# Designing a minibinder against a gamma carbonic anhydrase family protein

The target is a gamma carbonic anhydrase family protein from a Myxococcales bacterium.

Target sequence: MIRSFEGHIPQIGKGTWIDEQSTVMGRCWIGDGASIWPGAVLRGDIGDIIVGHHSSIQDNSCMHTLHGEFDVYVGSYCTVGHNANLHGCIVEDHCVIGIGSVVLDGAVIGEGSIVASGSVVPPGKVIPPNSMVMGIPGKVVRTLSEEEQRWARERWRFYADYTERFLKDGAREIAPKPLESLPRPEDLIQGQK

Starting binder sequence: QKKYTPEDLKDLIKEYRIVLKKYMLNDFKNNDDDDDDDDESEKLYERIKELRKQMREAYKQLQ

Predicted starting complex, target first:
Amino acid sequence: MIRSFEGHIPQIGKGTWIDEQSTVMGRCWIGDGASIWPGAVLRGDIGDIIVGHHSSIQDNSCMHTLHGEFDVYVGSYCTVGHNANLHGCIVEDHCVIGIGSVVLDGAVIGEGSIVASGSVVPPGKVIPPNSMVMGIPGKVVRTLSEEEQRWARERWRFYADYTERFLKDGAREIAPKPLESLPRPEDLIQGQK
Amino acid sequence: QKKYTPEDLKDLIKEYRIVLKKYMLNDFKNNDDDDDDDDESEKLYERIKELRKQMREAYKQLQ
């Protein structure tokens, strides 16, 4: 759902997929080819929420901020994994934010870095480019190899493809119907179907 | 060599947020526009590079 708040209307780029089960509210800017997936919340009521071109904000992820000081910025070509919590932080271009990770106020995730799934990046931490960040509290455990750097910088293409496919399909709500085509357990036991 | 305080790092990150926002909003606008905004975008990008370098150095010193 795309919603206004206090006269602010989200600015949405071309060729985006904004899932109807997401919330994009108020002071949000979303670049061309970006995608916002089911259950994601971009709440631009206190501060600005910025998502660059071709970045994906995946299922149930939350972007919000504290009182006025910490806009949330996700650059271009980022992959923000399912159930990530980005609060008052900067994620530079080409980053991969792992499933279920947390990035807190004032943190800066350097370009092309990977935040491992389940990590918690503490407030104010400044991560160099091309870093692997792991743990609670999140720490740079190493510099990414060249292969990992390429993977992180190209990962966005997967969701760019799905954005186009979802735009073409529409993913429309349908009425539920009974299961008529699945075999019953007794049919499976007796062999074929 | 400049010595950074915690307040210096806060100020650097605050400016970085402002410059990043301006750079990105200019980029969104330029999808439809002429070449005049390219000079501003170049100045903003150069400032971004400077700010990134300064913030990384400041953070390193304060650890």
């Amino acid at each position: 759902m795309i919603r206004s708040f206090e006269g602010h209307i989200p600015q949405i780029g071309k060729g985006t997929w904004i899932d109807e089960q997401s919330t994009v509210m108020g002071r949000c800017w979303i670049g061309d080819g970006a995608s916002i997936w089911p259950g994601a919340v971009l709440r631009g009521d206190i501060g600005d929420i910025i998502v660059g071109h071709h970045s994906s904000i995946q299922d149930n992820s939350c972007m919000h901020t504290l009182h006025g000081e910490f806009d949330v910025y996700v650059g271009s070509y980022c992959t923000v994994g399912h159930n990530a919590n980005l609060h008052g932080c900067i994620v530079e271009d080409h980053c991969v934010i792992g499933i279920g990770s947390v990035v807190l106020d004032g943190a800066v995730i350097g370009e092309g870095s990977i935040v491992a799934s389940g990590s918690v990046v503490p407030p104010g931490k400044v991560i160099p480019p091309n870093s692997m960040v792991m743990g609670i509290p999140g720490k740079v455990v190493r510099t990414l190899s060249e292969e990992e750097q390429r993977w992180a910088r190209e990962r966005w293409r997967f969701y760019a493809d799905y954005t186009e496919r979802f735009l073409k399909d529409g993913a429309r709500e349908i009425a539920p119907k009974p299961l008529e085509s699945l075999p019953r357990p007794e049919d499976l036991i007796q062999g074929q179907k | 060599q400049k010595k950074y305080t915690p307040e210096d790092l806060k100020d650097l990150i605050k400016e970085y947020r402002i410059v990043l926002k301006k750079y990105m909003l200019n980029d969104f606008k330029n999808n439809d526009d002429d070449d005049d905004d390219d000079d501003e975008s170049e100045k903003l990008y150069e400032r971004i590079k400077e700010l990134r370098k300064q913030m990384r150095e400041a953070y390193k010193q304060l650890q």

All structures and binding effects described here are computed predictions, not experimental measurements.

## Along helix 1

The first variant, N31S + D32Q, ranks higher than the starting design and becomes the template, the design on which new swaps are made and judged. Near the end of binder helix 1, N31 only grazes the target's D32, whereas S31 hydrogen-bonds to it. Binder Q32 brushes the target's I12 and K14, and binder F28 gains packing against the target's G52. The new hydrogen bond may explain the gain, as may removing a negative charge near a target aspartate.

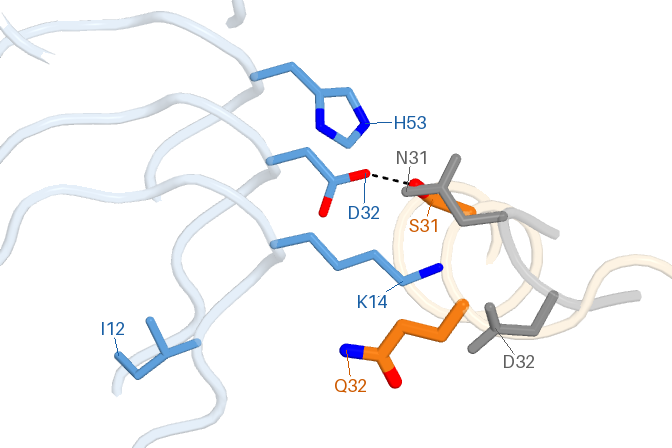
N31S + D32Q beside target I12, K14, D32 and H53, with old side chains gray, new ones orange and target residues blue. Here and below, any dashes link polar atoms that lie close in one sampled model; some don't hold up in repeat predictions, and the text doesn't count them.

Y16H + R17A ranks far lower. Midway along helix 1, H16 still rests on the target's I90 but lacks the tyrosine's hydrogen bond to target E92. Alanine gives up the arginine's packing on target F70 and its hydrogen bonds to the backbone of target D71 and G88. Both replacements are shorter, and lost reach probably matters.

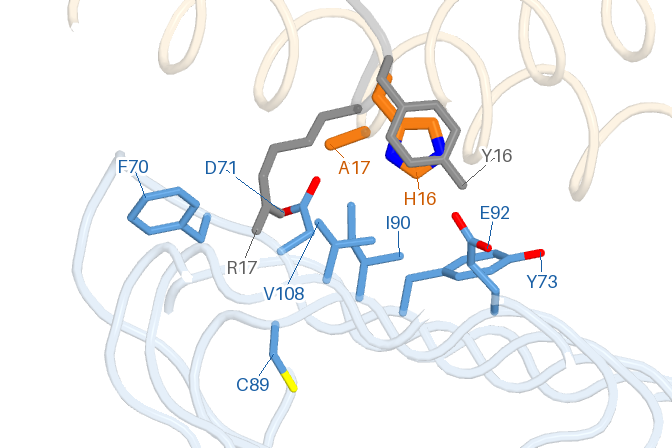
Y16H + R17A with target F70, Y73, I90 and E92.

K21A + R56V also ranks much worse, and its position on the target is uncertain. In the template, K21 forms a salt bridge with the target's D48 and lies against I50 and Y73. R56, on helix 2, pairs with target E92 and packs on P129. Neither replacement can form a salt bridge, but this variant cannot tell us which loss costs more.

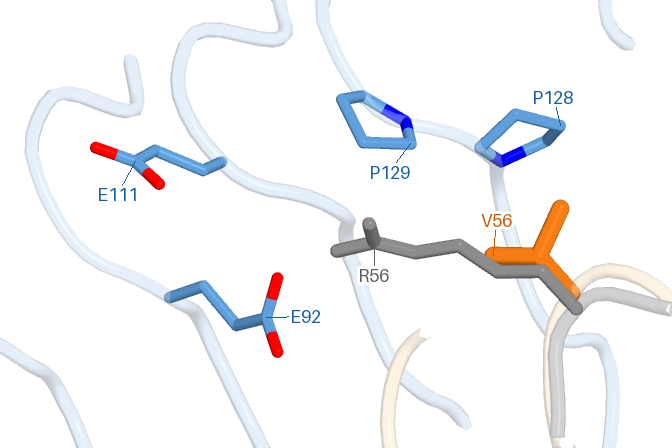
R56V near target E92, E111, P128 and P129.

I13L + I18K is expected to enhance affinity, so it becomes the new template. Leucine branches farther from the backbone than isoleucine, and L13 settles against the target's V126, which I13 only skims. Position 18 makes no lasting target contact either way. Better packing is a plausible cause, though lysine may also suit an exposed helical position. Binder R17 shifts too, leaving the backbone of target D71 and G88 and engaging E69.

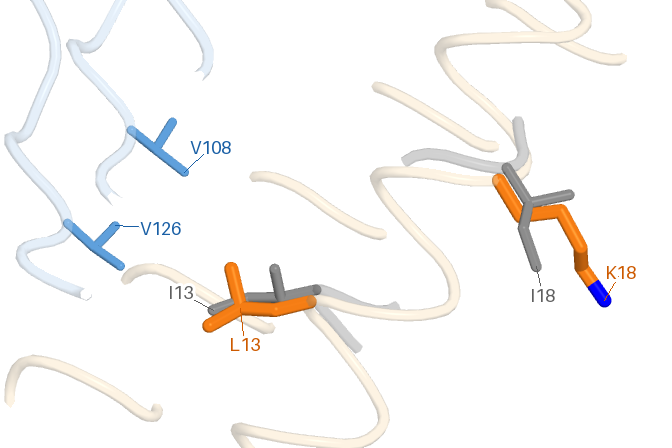
I13L + I18K with target V108 and V126.

## Helix 2 and the target's E92

R52K + M55A is predicted to be harmless, and the template stays. R52 packs and forms a salt bridge with the target's E92, while K52 only brushes E92 and E111. Alanine at 55 loses the methionine's contact with target V108. These helix 2 contacts appear dispensable, a reminder that a visible interaction may contribute little.

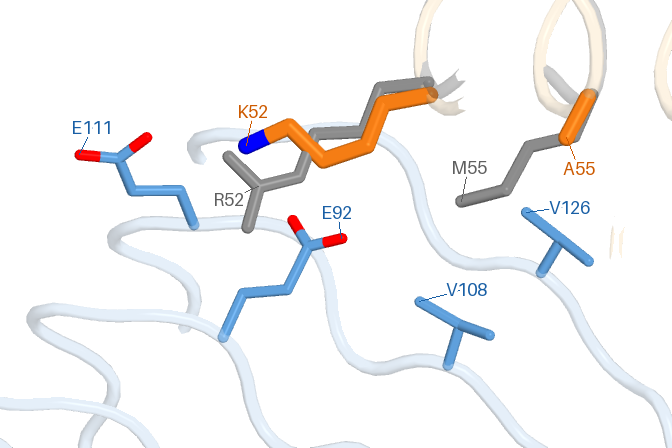
R52K + M55A with target E92, V108, E111 and V126.

With R56Y + Y59N, the design ranks about the same, and neither swap is kept. Y56 replaces the salt bridge to target E92 with a hydrogen bond and spreads its ring over V126, P128 and P129. N59 loses the tyrosine's packing on target K125, but keeps touching V126 and hydrogen-bonds to its backbone. The new contacts may simply balance the old.

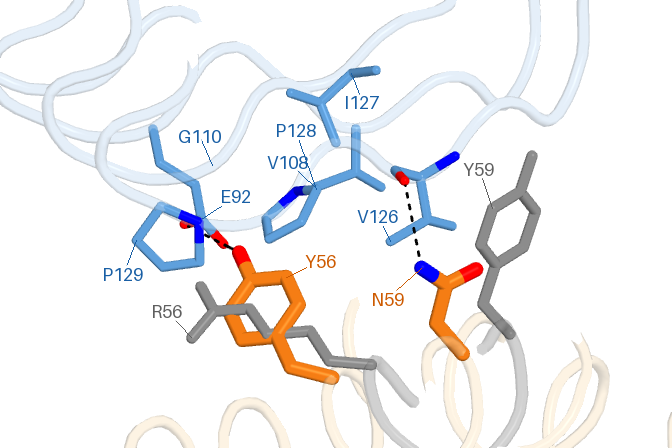
R56Y + Y59N with target E92, V126, P128 and P129.

## Contacts on both helices

L13F + Q32V ranks far below the template. The bulkier F13 leaves the target's V126 and lies on G106 and V108 instead. V32 loses the glutamine's light contacts with target I12, G13, K14 and D32. The ring may fit poorly, or valine, a weak helix former, may unsettle the end of helix 1.

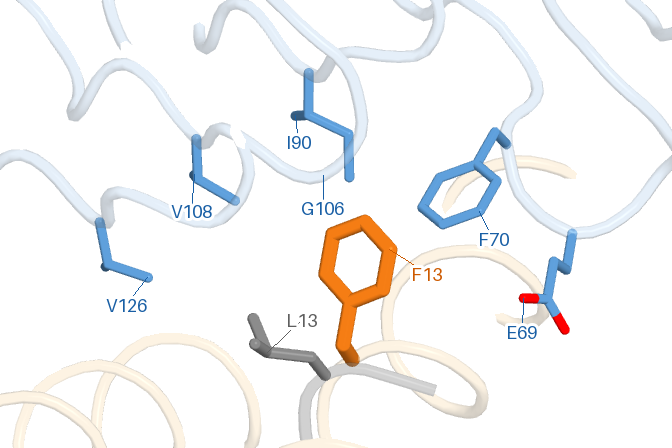
L13F near target I90, G106, V108 and V126.

R17A + M24V is expected to reduce affinity. A17 only grazes the target's I90, giving up the salt bridge and backbone hydrogen bond with target E69 and the packing on F70. The shorter V24 touches target Y73 in place of I50. Both variants carrying R17A rank lower, which suggests that the arginine matters, although each includes another swap.

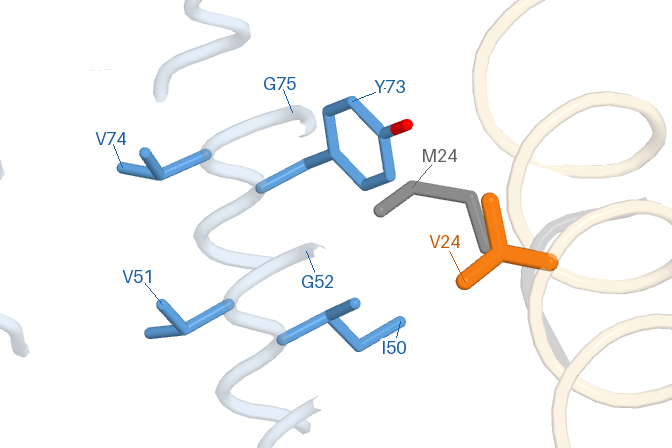
M24V beside target I50, G52 and Y73.

K10E + R56Y leaves the ranking essentially unchanged and is not carried forward. Binder position 10 has no stable contact with the target, with either charge. Y56 again hydrogen-bonds to target E92 and covers V126, P128 and P129, so tyrosine looks like a workable substitute for arginine here.

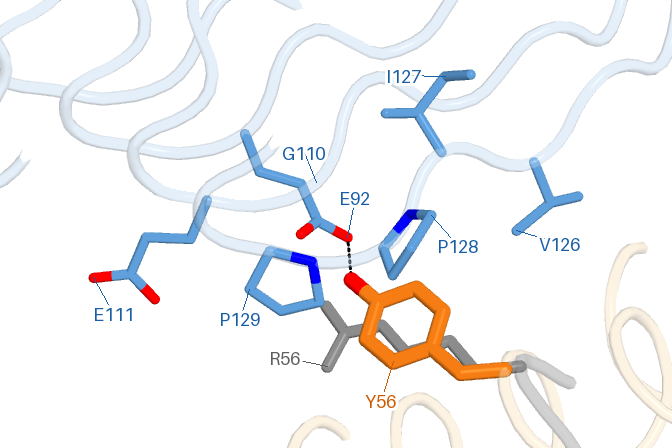
R56Y with target E92, V126, P128 and P129.

Q54M + R56H is likewise predicted to be harmless, without displacing the template. Neither residue at binder position 54 engages the target. H56 keeps the packing on target P129 but makes no bond to E92. That salt bridge therefore seems optional, which points toward K21A in the earlier K21A + R56V variant, though valine itself remains untested alone.

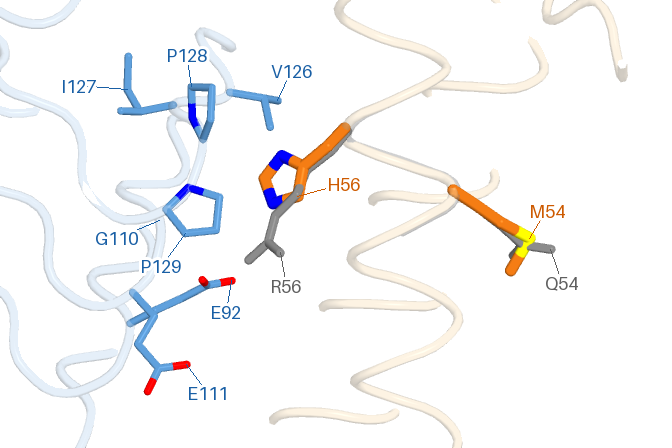
Q54M + R56H with target E92, V126, P128 and P129.

## The target's strands and the P129 loop

L25N + D27V ranks much lower, and no reliable bound arrangement emerges. In the template, L25 lies on W29 and I50, hydrophobic residues in the target's strands, while binder D27 hydrogen-bonds to target H53. The swaps put a polar group at the greasy contact and a greasy group at the polar one. Either mismatch could be responsible.

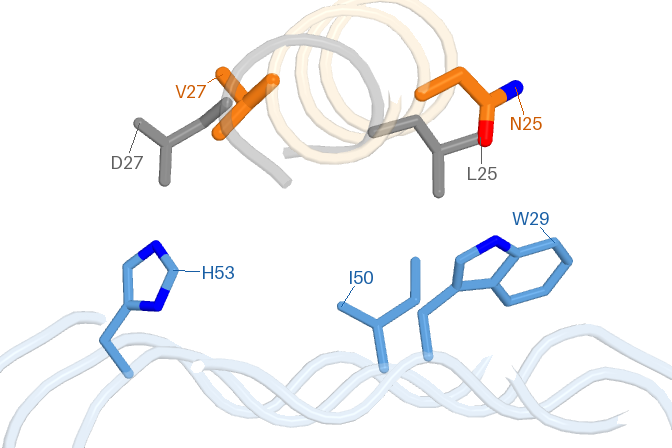
L25N + D27V with target W29, I50 and H53.

The variant L20I + S31L ranks worse. I20 keeps the leucine's packing partners, target Y73 and I90, but its neighbors R17 and K21 lose their contacts with Y73. L31 cannot make the serine's hydrogen bond and only brushes target D32 and H53. This fits a useful role for S31, though altered packing at position 20 could also contribute.

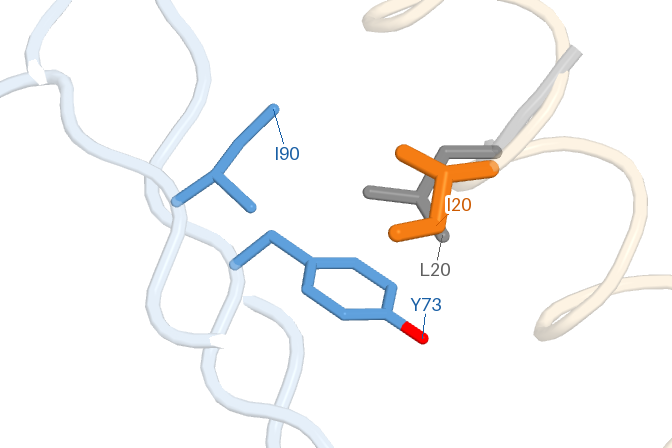
L20I against target Y73 and I90.

L25K + R56E is predicted to be very harmful. K25 stays on the target's W29 and gains a salt bridge with D48, but loses I50. E56 still touches target P129, yet puts a negative charge near E92. Binder R17 and K21 also lose their Y73 contacts. Weaker hydrophobic packing and charge repulsion are both plausible causes, and the added salt bridge does not compensate.

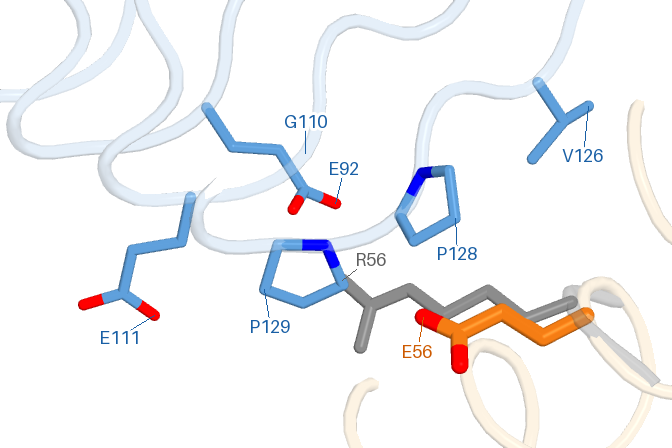
R56E near target E92, E111 and P129.

R56T + Y59D ranks far worse as well. T56 holds neither target E92 nor P129, and D59 keeps V126 but loses K125. The Y73 contacts of R17 and K21 again disappear. Since R56Y + Y59N is tolerated, the trouble may be losing bulk at both positions, or bringing an acid toward a region containing target E92 and E111.

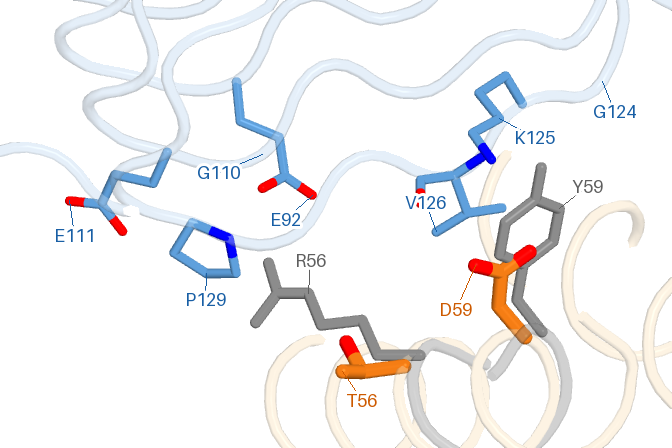
R56T + Y59D with target E92, K125, V126 and P129.

## The middle of helix 1

K21V + Q32S is expected to reduce affinity sharply. In the current template, K21 forms salt bridges with the target's D48 and D71 and packs on Y73, although it also sits near the positive R27. Valine trades these interactions for packing on target I50, while S32 loses the glutamine's faint contacts. The lysine's attraction to the acids probably outweighs its repulsion from R27.

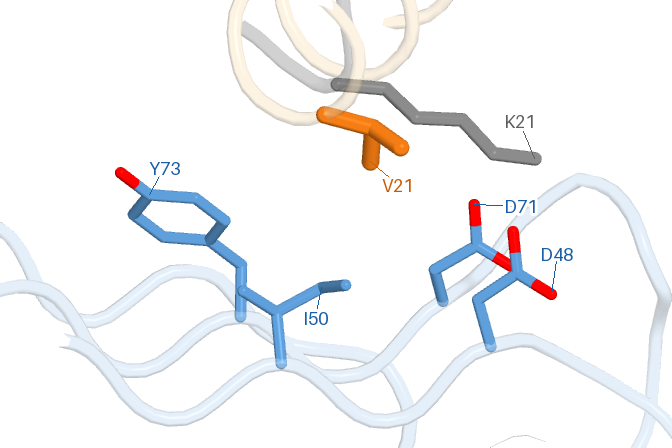
K21V with target D48, I50, D71 and Y73.

L20Y + K21N ranks far lower, with no dependable placement on the target. Tyrosine may be too large for the leucine's spot against target Y73 and I90. Asparagine, short and neutral, cannot reproduce the lysine's salt bridges. Without a trustworthy structure, both explanations are tentative.

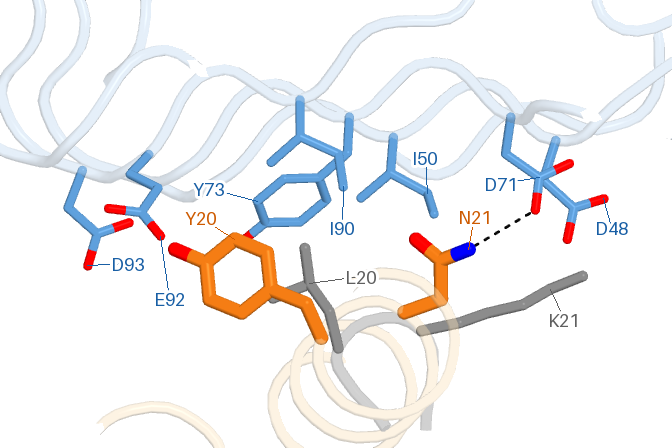
L20Y + K21N with target D48, D71, Y73 and I90.

K21E + L25F is predicted to be strongly harmful and also leaves the binding geometry unresolved. Glutamate would face the target's D48 and D71 with a like charge, and phenylalanine might crowd W29 and I50. Every variant that replaces K21 ranks far lower, a consistent pattern even though none changes it alone.

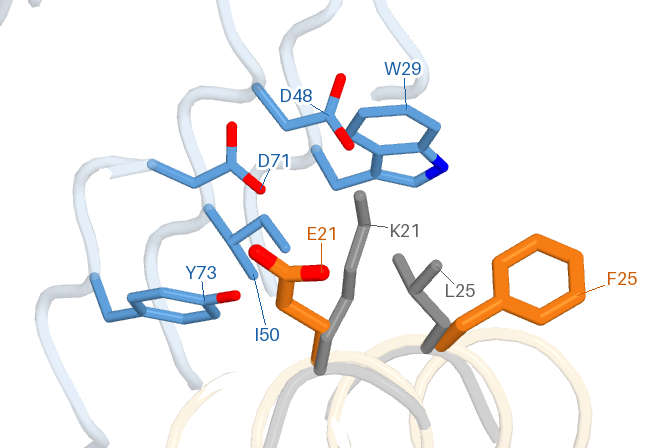
K21E + L25F, laid onto the template's pose, with target W29, D48, I50, D71 and Y73.

Y16V + D27S ranks much worse, and its docking is again uncertain. Valine lacks both the ring that rests on target I90 and the hydroxyl that can reach E92. Serine may not preserve the aspartate's hydrogen bond to target H53. Both positions also appear in earlier low-ranking pairs, so either could account for the drop.

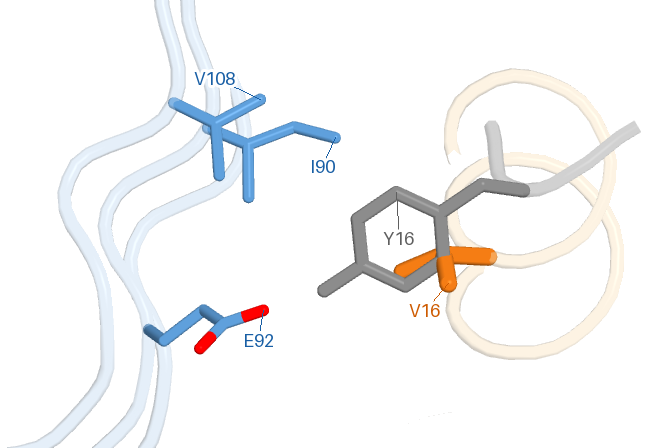
Y16V near target I90, E92 and V108.

## The whole interface

The best design carries I13L + I18K + N31S + D32Q. It ranks far higher than the starting design, and its interface is predicted with confidence.

Final binder sequence: QKKYTPEDLKDLLKEYRKVLKKYMLNDFKNSQDDDDDDDESEKLYERIKELRKQMREAYKQLQ

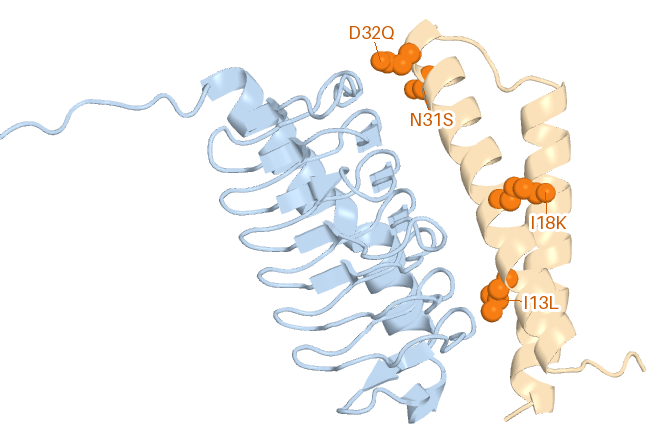
The final complex, with the target pale blue, the binder pale orange and side chains that differ from the start as orange spheres.

Because the swaps come in pairs, preferences at single positions are inferences. The predictions favor a hydrophobic face on helix 1: L13 on target V126, L20 on Y73 and I90, M24 on I50, and L25 on W29 and I50. Binder F28, never swapped, extends this face over target residues 11–13 and 29–31.

Around that face, the predictions favor long, positive side chains, with R17 reaching target E69 and K21 reaching D48 and D71. They also favor well-placed hydrogen-bonding groups: Y16 for target E92, D27 for H53, and the small S31 for D32.

Helix 2 appears more forgiving. Positions 52 and 55 tolerate smaller residues, and position 56 accepts arginine, tyrosine or histidine against target P129. The predictions argue against shortening Y16 or R17, removing the positive charge at 21, putting polar residues at 25, adding aromatic bulk at 13, 20 or 25, and placing small or acidic side chains at 56.